A tryptophan, set in a loop just ahead of the Cys-Gly-Pro-Cys motif, was the most distinctive residue of this site on thioredoxin from Omnitrophica bacterium. The binder was a nanobody (VHH), and a script chose the edits, applying them each time to the running best. Every structure and outcome described here was predicted by a model, and none was checked at the bench.

Target sequence: MEKKLTGENFETEVIDSQTPVLVDFWAPWCGPCKMISPYIEELAKEYEGRLKVCKLSVDDAPEIATKYTIMSIPALMIFKEGKVMEKRAGAIGKSELEKFIRPYVA

Starting nanobody: QVQLQESGGGLVQPGGSLRLSCIASGRIFSLYAMGWFRQVPGKERTFVSGITLSDGRTYYVNSVKGRFTISRDRAKNTVYLQMNSLKPEDTAVYYCAADDIEENQVYWGQGTQVTVSS

The predicted pose of the binder on its target:
């Protein structure tokens, strides 16, 4: 299950995480975001314990989206040890999503 | 390198309109998105609007939805921000930004001042 991010929990859930974190930047008005959501949920189950999967609404936490210069959604970011390791924007298929996350999980 | 040149700022009365332009040049073929941010002195830069260059999908912060329109001219590598029904709260320096996902690099313009005052 994806963890909901806010300005209050972002540091604890993402920056301080002991496991790699996938952050899904989205919004309720974003149709393409909804198209990739099932793929993210499937991969969250597959990589449970090896990848933390979080979501952040750009409407609810615009200051975080601005900090990471998110200017289009959907956007995905991989964090490891508090650092951004990879960024991918645009709607992608499950195969491409798995290729995006696989190098960063053991 | 990518260079961004903004234009179109100025002084306008409340309710007025301005159109900002941002021309991108240099190694632009790997740009994924372009957009606009704005900054009031003493505060952090905030997102205004963006456009995905591959499919033209647009995005707006809630405070400008229905008033601002981002668009592009592919032939000129230019992104526009049409700002209608301007309010004093829209007063800021507006920065063009471009996201180069392959280089993991965001490029910024120098900014253009927009002032909305009665």
């Amino acid at each position: 299950m994806e963890k909901k991010l806010t300005g209050e929990n972002f540091e604890t859930e993402v920056i301080d995480s002991q496991t790699p974190v996938l952050v899904d930047f989205w919004a309720p008005w974003c149709g393409p975001c909804k198209m990739i959501s099932p793929y993210i949920e499937e991969l969250a189950k597959e990589y449970e314990g090896r990848l933390k999967v979080c979501k952040l609404s750009v409407d609810d936490a615009p200051e975080i989206a601005t900090k990471y210069t998110i200017m289009s959604i959907p956007a995905l970011m991989i964090f490891k040890e508090g650092k951004v390791m990879e960024k991918r924007a645009g709607a992608i298929g499950k195969s491409e999503l798995e290729k995006f996350i696989r190098p960063y999980v053991a | 390198q990518v260079q961004l040149q903004e234009s179109g700022g100025g002084l306008v009365q409340p309710g007025g309109s301005l159109r900002l332009s941002c021309i991108a040049s240099g190694r632009i073929f790997s740009l994924y998105a372009m957009g606009w941010f704005r900054q009031v002195p003493g505060k952090e830069r905030t997102f205004v609007s963006g456009i995905t260059l591959s499919d033209g999908r647009t995005y707006y912060v809630n405070s400008v939805k229905g008033r601002f329109t981002i668009s592009r001219d592919r032939a000129k590598n230019t992104v526009y921000l049409q700002m209608n029904s301007l309010k004093p709260e829209d007063t800021a320096v507006y920065y063009c930004a471009a996201d180069d996902i392959e280089e993991n690099q965001v490029y910024w313009g120098q900014g253009t001042q927009v002032t909305v005052s009665s």

Residues were numbered sequentially along each chain, without an antibody numbering scheme. The model could not place the starting nanobody reliably on the target.

The first design combined Y32K in CDR1 with I101E in CDR3. With the starting placement uncertain, neither Tyr32 nor Ile101 of the binder had an identifiable partner. The design ranked lower, and both edits were dropped. Its placement was also uncertain, so contacts could not explain the result. Trading two largely nonpolar side chains for charged ones may have removed surface suitable for burial.

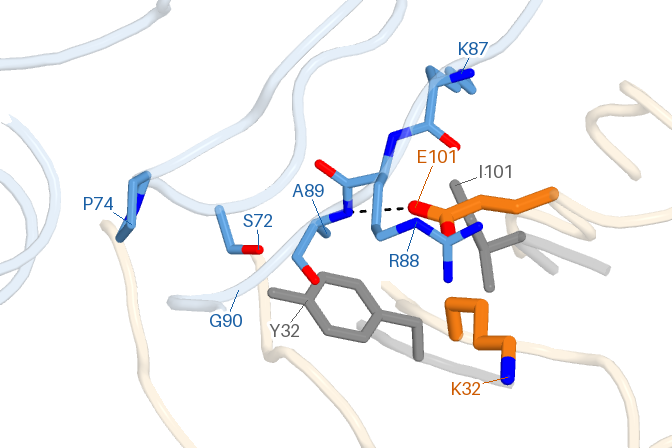
Edits Y32K and I101E with target Ser72, Pro74 and Lys87 to Gly90, showing old side chains in gray, new ones in orange and target residues in blue. Here and below, any dashes link polar atoms that lie close in one sampled model; the text follows the consensus of the predictions, so the two can differ.

Next came A33I in CDR1 and A97F in CDR3, which enlarged two binder alanines that had no assignable contacts. The result was a predicted loss, and the starting nanobody remained the running best. No dependable complex emerged. The bulkier side chains might have crowded the bases of the loops, although their effects could not be separated.

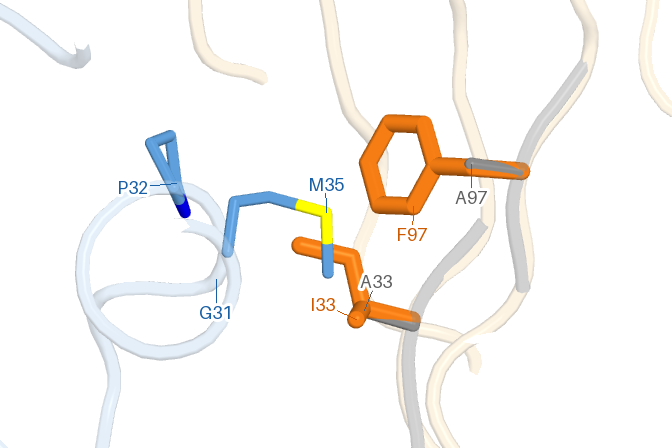
Edits A33I and A97F with target Gly31, Pro32 and Met35, the old binder superimposed on the new placement.

Y59R replaced a CDR2 tyrosine whose partners were likewise unknown. This design was more likely to bind, by the model, and became the running best. The nanobody now took up a well-defined position, with its Arg59 lying against target Val58 and forming a hydrogen bond to the backbone of target Ile70. Arginine offers a flexible hydrocarbon stem and a tip rich in hydrogen-bond donors. That combination probably suited a spot where a nonpolar side chain lay beside accessible loop backbone.

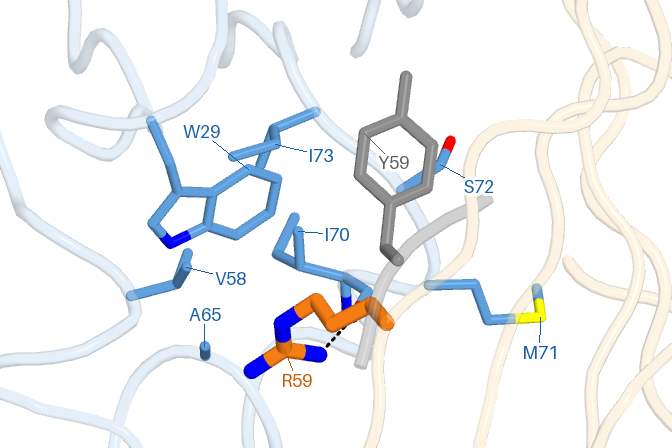
Edit Y59R with target Trp29, Val58, Ala65 and Ile70 to Ile73.

In the same loop, R57Y changed a binder arginine that only grazed target Pro32 and Ile73. A large predicted loss followed, and the edit was discarded. The model no longer settled on a binding position. Such light contacts hardly accounted for so large an effect, but a rigid aromatic ring may have fitted poorly beside the target's cysteine-bearing motif.

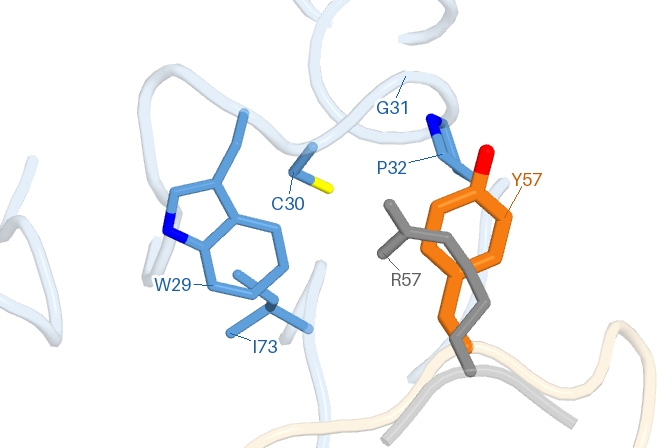
Edit R57Y with target Trp29 to Pro32 and Ile73.

The following design paired R59Y with E103G. The binder's Arg59 had engaged target Val58 and the Ile70 backbone, whereas Glu103 in CDR3 had no consistent partner. The pair ranked far lower and was not kept. The complex became ill-defined, most plausibly because the arginine's contacts were gone, though glycine could also have loosened CDR3.

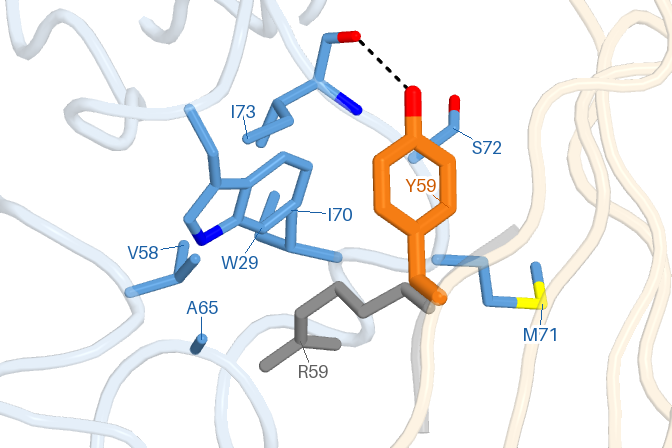
Edit R59Y with target Trp29, Val58, Ala65 and Ile70 to Ile73.

Y32F removed the hydroxyl from the CDR1 tyrosine that rested on target Ala89. The ranking was essentially unchanged, and the running best kept its tyrosine. The binder's Phe32 met the same alanine, which suggested that the ring supplied this contact and the hydroxyl added little.

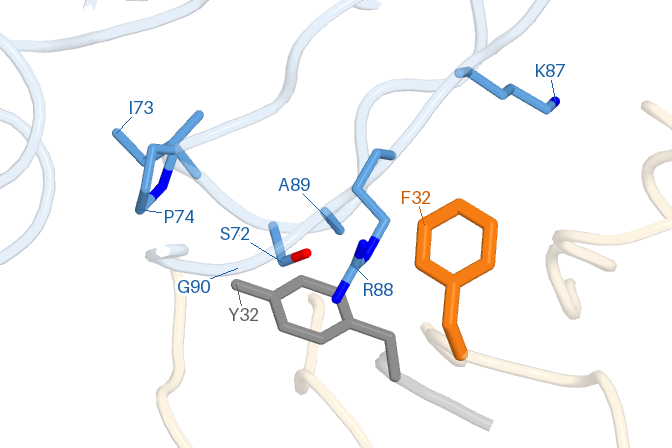
Edit Y32F with target Ser72 to Pro74 and Lys87 to Gly90.

G50L and V106D were then made together. Gly50 in CDR2 had lightly touched target Met71, and Val106 in CDR3 had sat against target Thr69. The design was expected to be a much weaker binder, so neither edit was carried forward. It had no reliable placement. Leucine may have taken up room needed by the target's methionine, or aspartate may have put a charge where a nonpolar contact had been. Either could have been enough.

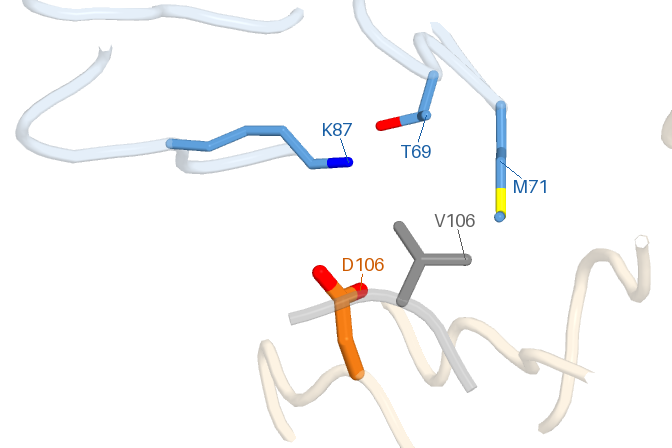
Edit V106D with target Thr69, Met71 and Lys87.

Another design joined T52S in CDR2 to D99F in CDR3. The binder's Thr52 had just reached target Ser72, while its Asp99 lay against target Met71 and formed a salt bridge with target Lys87. By the model, this design was far less likely to bind, and it was set aside. No trustworthy contacts could be read from it. Phenylalanine could not replace the charge pairing, which made it the likelier cause, but the design did not isolate it.

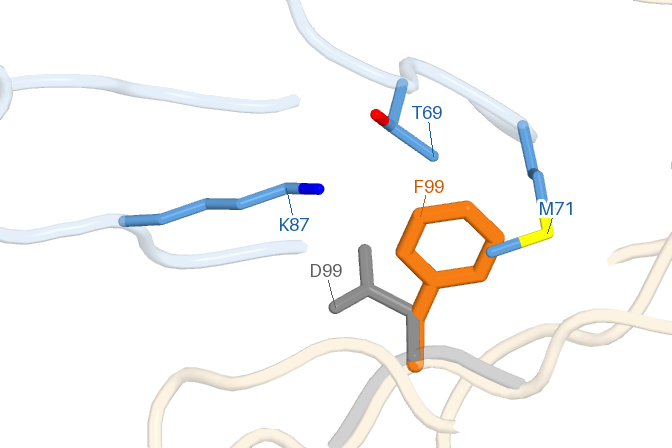
Edit D99F with target Thr69, Met71 and Lys87, the variant superimposed on the earlier design's placement.

G50I and R59S both fell in CDR2, at the glycine bordering target Met71 and the arginine that met target Val58 and Ile70. Together they produced a large predicted loss, leaving the running best as it was. The nanobody's position again became uncertain. Serine was probably too short to stand in for arginine, and branched isoleucine may have crowded the methionine. As with leucine earlier, the cost of enlarging binder position 50 was obscured by the accompanying edit.

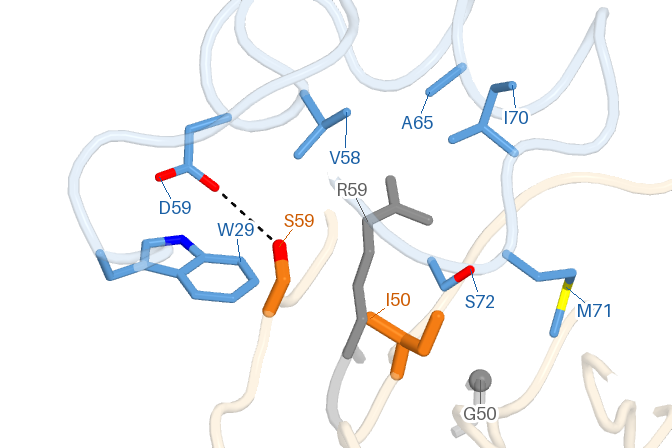
Edits G50I and R59S with target Trp29, Val58, Asp59, Ala65 and Ile70 to Ser72.

R57G removed the CDR2 side chain that skimmed target Pro32 and Ile73. The design ranked lower and was not retained. The binder's Gly57 made only a faint contact with target Ser72, and its framework Trp108 lost contact with target Thr69. That distant change suggested that a more flexible CDR2 had altered how the whole nanobody sat.

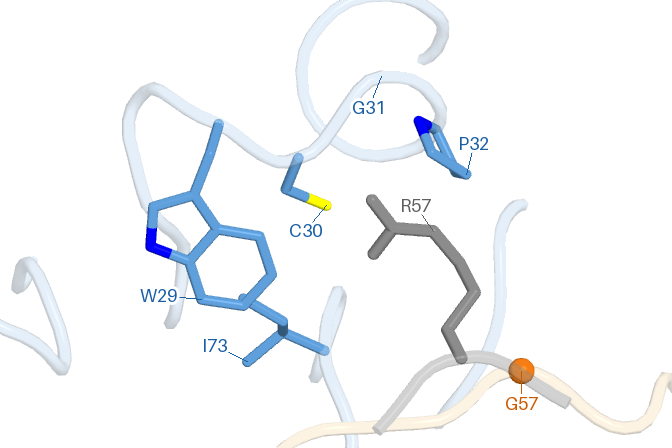
Edit R57G with target Trp29 to Pro32 and Ile73.

T52S then appeared alongside N104F. The binder's Thr52 had brushed target Ser72, and Asn104 in CDR3 had made glancing contact along the target strand from Val84 to Lys87. This was a predicted gain, and both edits entered the running best. The binder's Ser52 kept the same light touch, while its Phe104 pressed against target Met85 and Glu86. A larger nonpolar side chain plausibly covered the strand better than asparagine had. The contacts thus pointed to position 104, although a contribution from the serine could not be excluded.

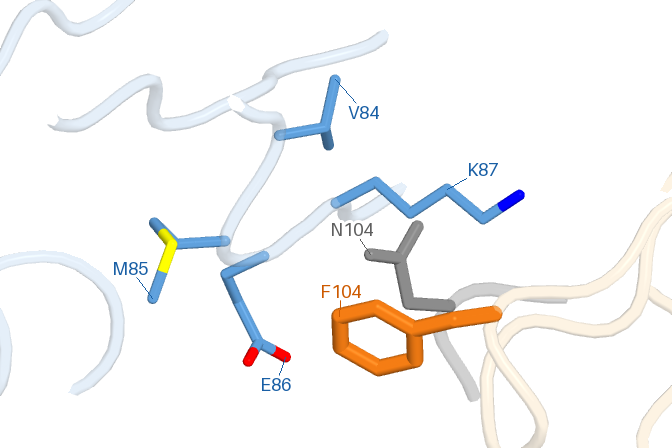
Edit N104F with target Val84, Met85, Glu86 and Lys87.

R59Y was next made alone. By then the binder's Arg59 leaned on target Trp29 as well as Val58, and it still hydrogen-bonded to the Ile70 backbone. The design ranked far lower, so arginine stayed. With tyrosine, the model again found no convincing arrangement, and this time no other edit shared the responsibility. The stiff ring apparently could not reproduce arginine's combination of packing and backbone bonding, even with phenylalanine at binder position 104.

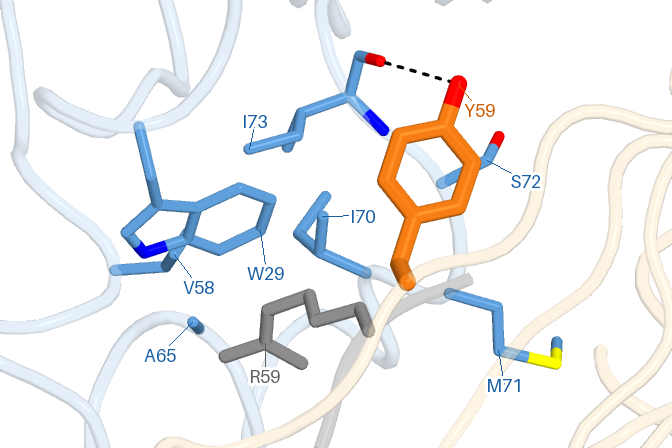
Edit R59Y with target Trp29, Val58, Ala65 and Ile70 to Ile73.

D100E lengthened a CDR3 aspartate that was in marginal contact with target Lys87. The design was expected to be a weaker binder and was dropped. The binder's Glu100 had no persistent partner on the target. Since the charge was preserved, the shorter side chain may have mattered for the shape of the loop, but the contacts gave little explanation.

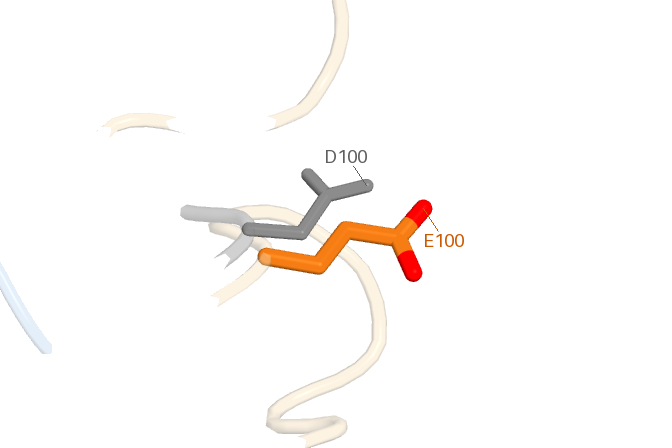
Edit D100E, with no target residue near enough to be drawn.

F104L exchanged the CDR3 ring lying on target Met85 and Glu86 for a branched aliphatic side chain. It ranked higher and became the running best. The binder's Leu104 kept those partners and also fitted against target Val84 and Lys87. Leucine probably followed the strand's surface more closely than a flat ring could. Charged residues such as glutamate and lysine have hydrocarbon stems, so even a fairly polar strand can offer a seat for a nonpolar side chain.

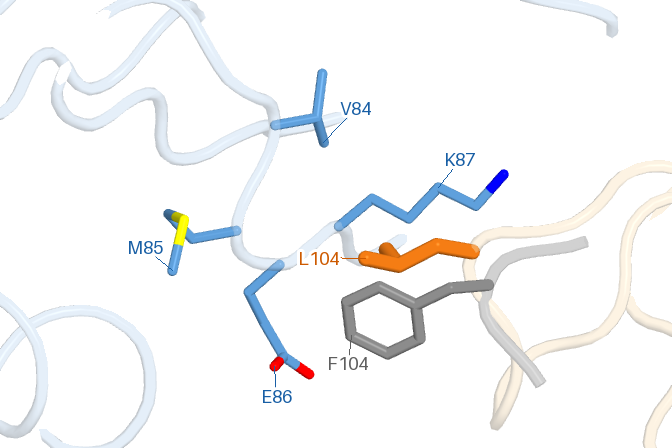
Edit F104L with target Val84, Met85, Glu86 and Lys87.

R57P put proline in place of the CDR2 arginine, which now rested against target Pro32. The model rated the two designs about equally, and the running best kept arginine. The binder's Pro57 lay against target Trp29 and Cys30. Elsewhere, binder Tyr32 gained packing and a backbone hydrogen bond with target Gly90, and binder Ile101 reached target Arg88. In exchange, target Thr66 lost its contact with binder Phe37 and its hydrogen bond with the backbone of binder Phe47. These changes seemed to cancel, and a positive charge at position 57 appeared dispensable.

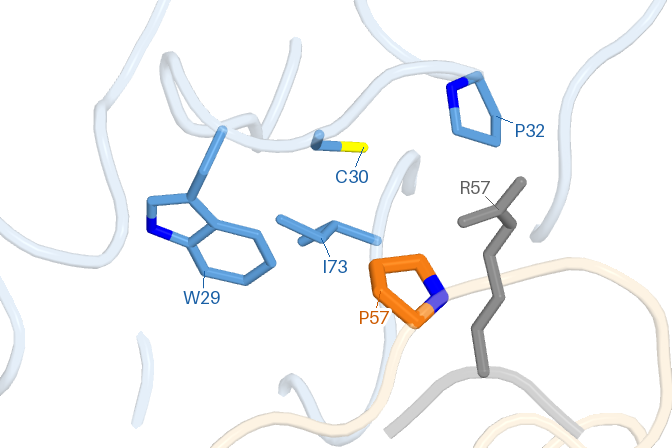
Edit R57P with target Trp29, Cys30, Pro32 and Ile73.

D99Y replaced the CDR3 aspartate that adjoined target Met71 and paired with target Lys87. The predicted loss was large, and the edit was rejected. The nanobody could no longer be placed with confidence. This single edit echoed the earlier design containing D99F, since both removed a salt bridge and introduced an aromatic ring. Whether the missing charge or the added bulk mattered more remained open.

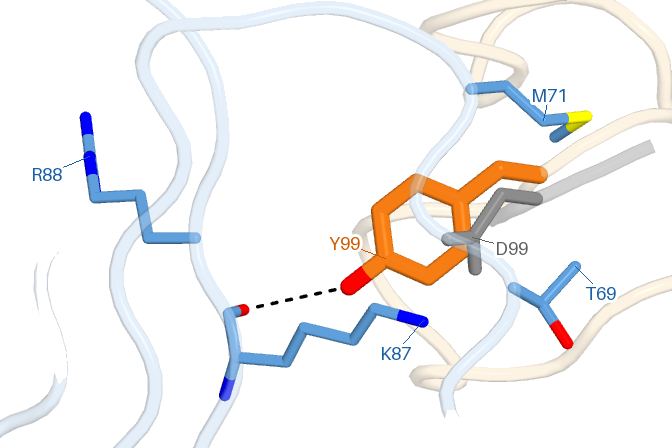
Edit D99Y with target Thr69, Met71, Lys87 and Arg88.

The best design overall was the one produced by F104L, which differed from the start by T52S, Y59R and N104L. It ranked far higher than the starting nanobody, and its interface was predicted with confidence.

Final nanobody: QVQLQESGGGLVQPGGSLRLSCIASGRIFSLYAMGWFRQVPGKERTFVSGISLSDGRTRYVNSVKGRFTISRDRAKNTVYLQMNSLKPEDTAVYYCAADDIEELQVYWGQGTQVTVSS

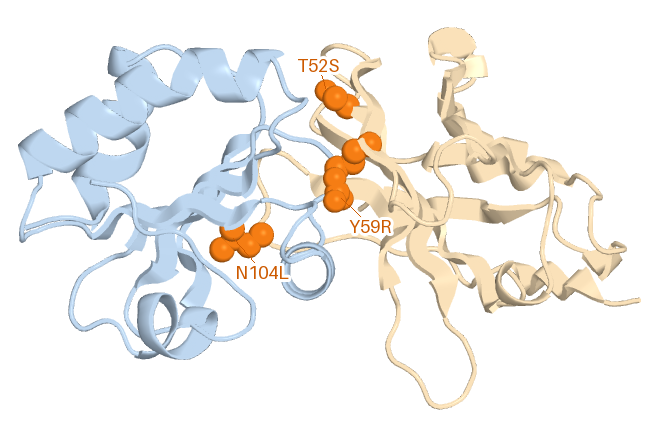
The whole final complex, with the target in pale blue, the binder in pale orange and the side chains that differ from the start as orange spheres.

The predictions favored a binder that surrounded the target's Thr69 to Ser72 loop and reached across to the Val84 to Lys87 strand. The clearest preference was for arginine at binder position 59, which in the final complex lay against target Trp29, Val58, Met71 and Ser72 and hydrogen-bonded to the Ile70 backbone. Binder position 99 was best served by a small acidic side chain paired with target Lys87. At position 104 the model preferred a nonpolar side chain along the strand, with leucine ahead of phenylalanine.

Around these, the modelled interface was largely nonpolar and drew on the framework as well as the CDRs. Binder Phe37, Phe47 and Ala97 gathered around target Met71, while binder Phe37, Val106 and Trp108 covered target Thr69. The two phenylalanines also engaged target Thr66, though none of these positions was probed alone. Either tyrosine or phenylalanine served at binder position 32, over target Ala89, and either arginine or proline served at position 57.

The predictions argued against tyrosine at binder position 59, aromatic rings at 99, tyrosine or glycine at 57, and glutamate at 100. Less certainly, because those edits came in pairs, they also disfavored serine at 59, added bulk at 33, 50 and 97, and new charges at 32, 101 and 106.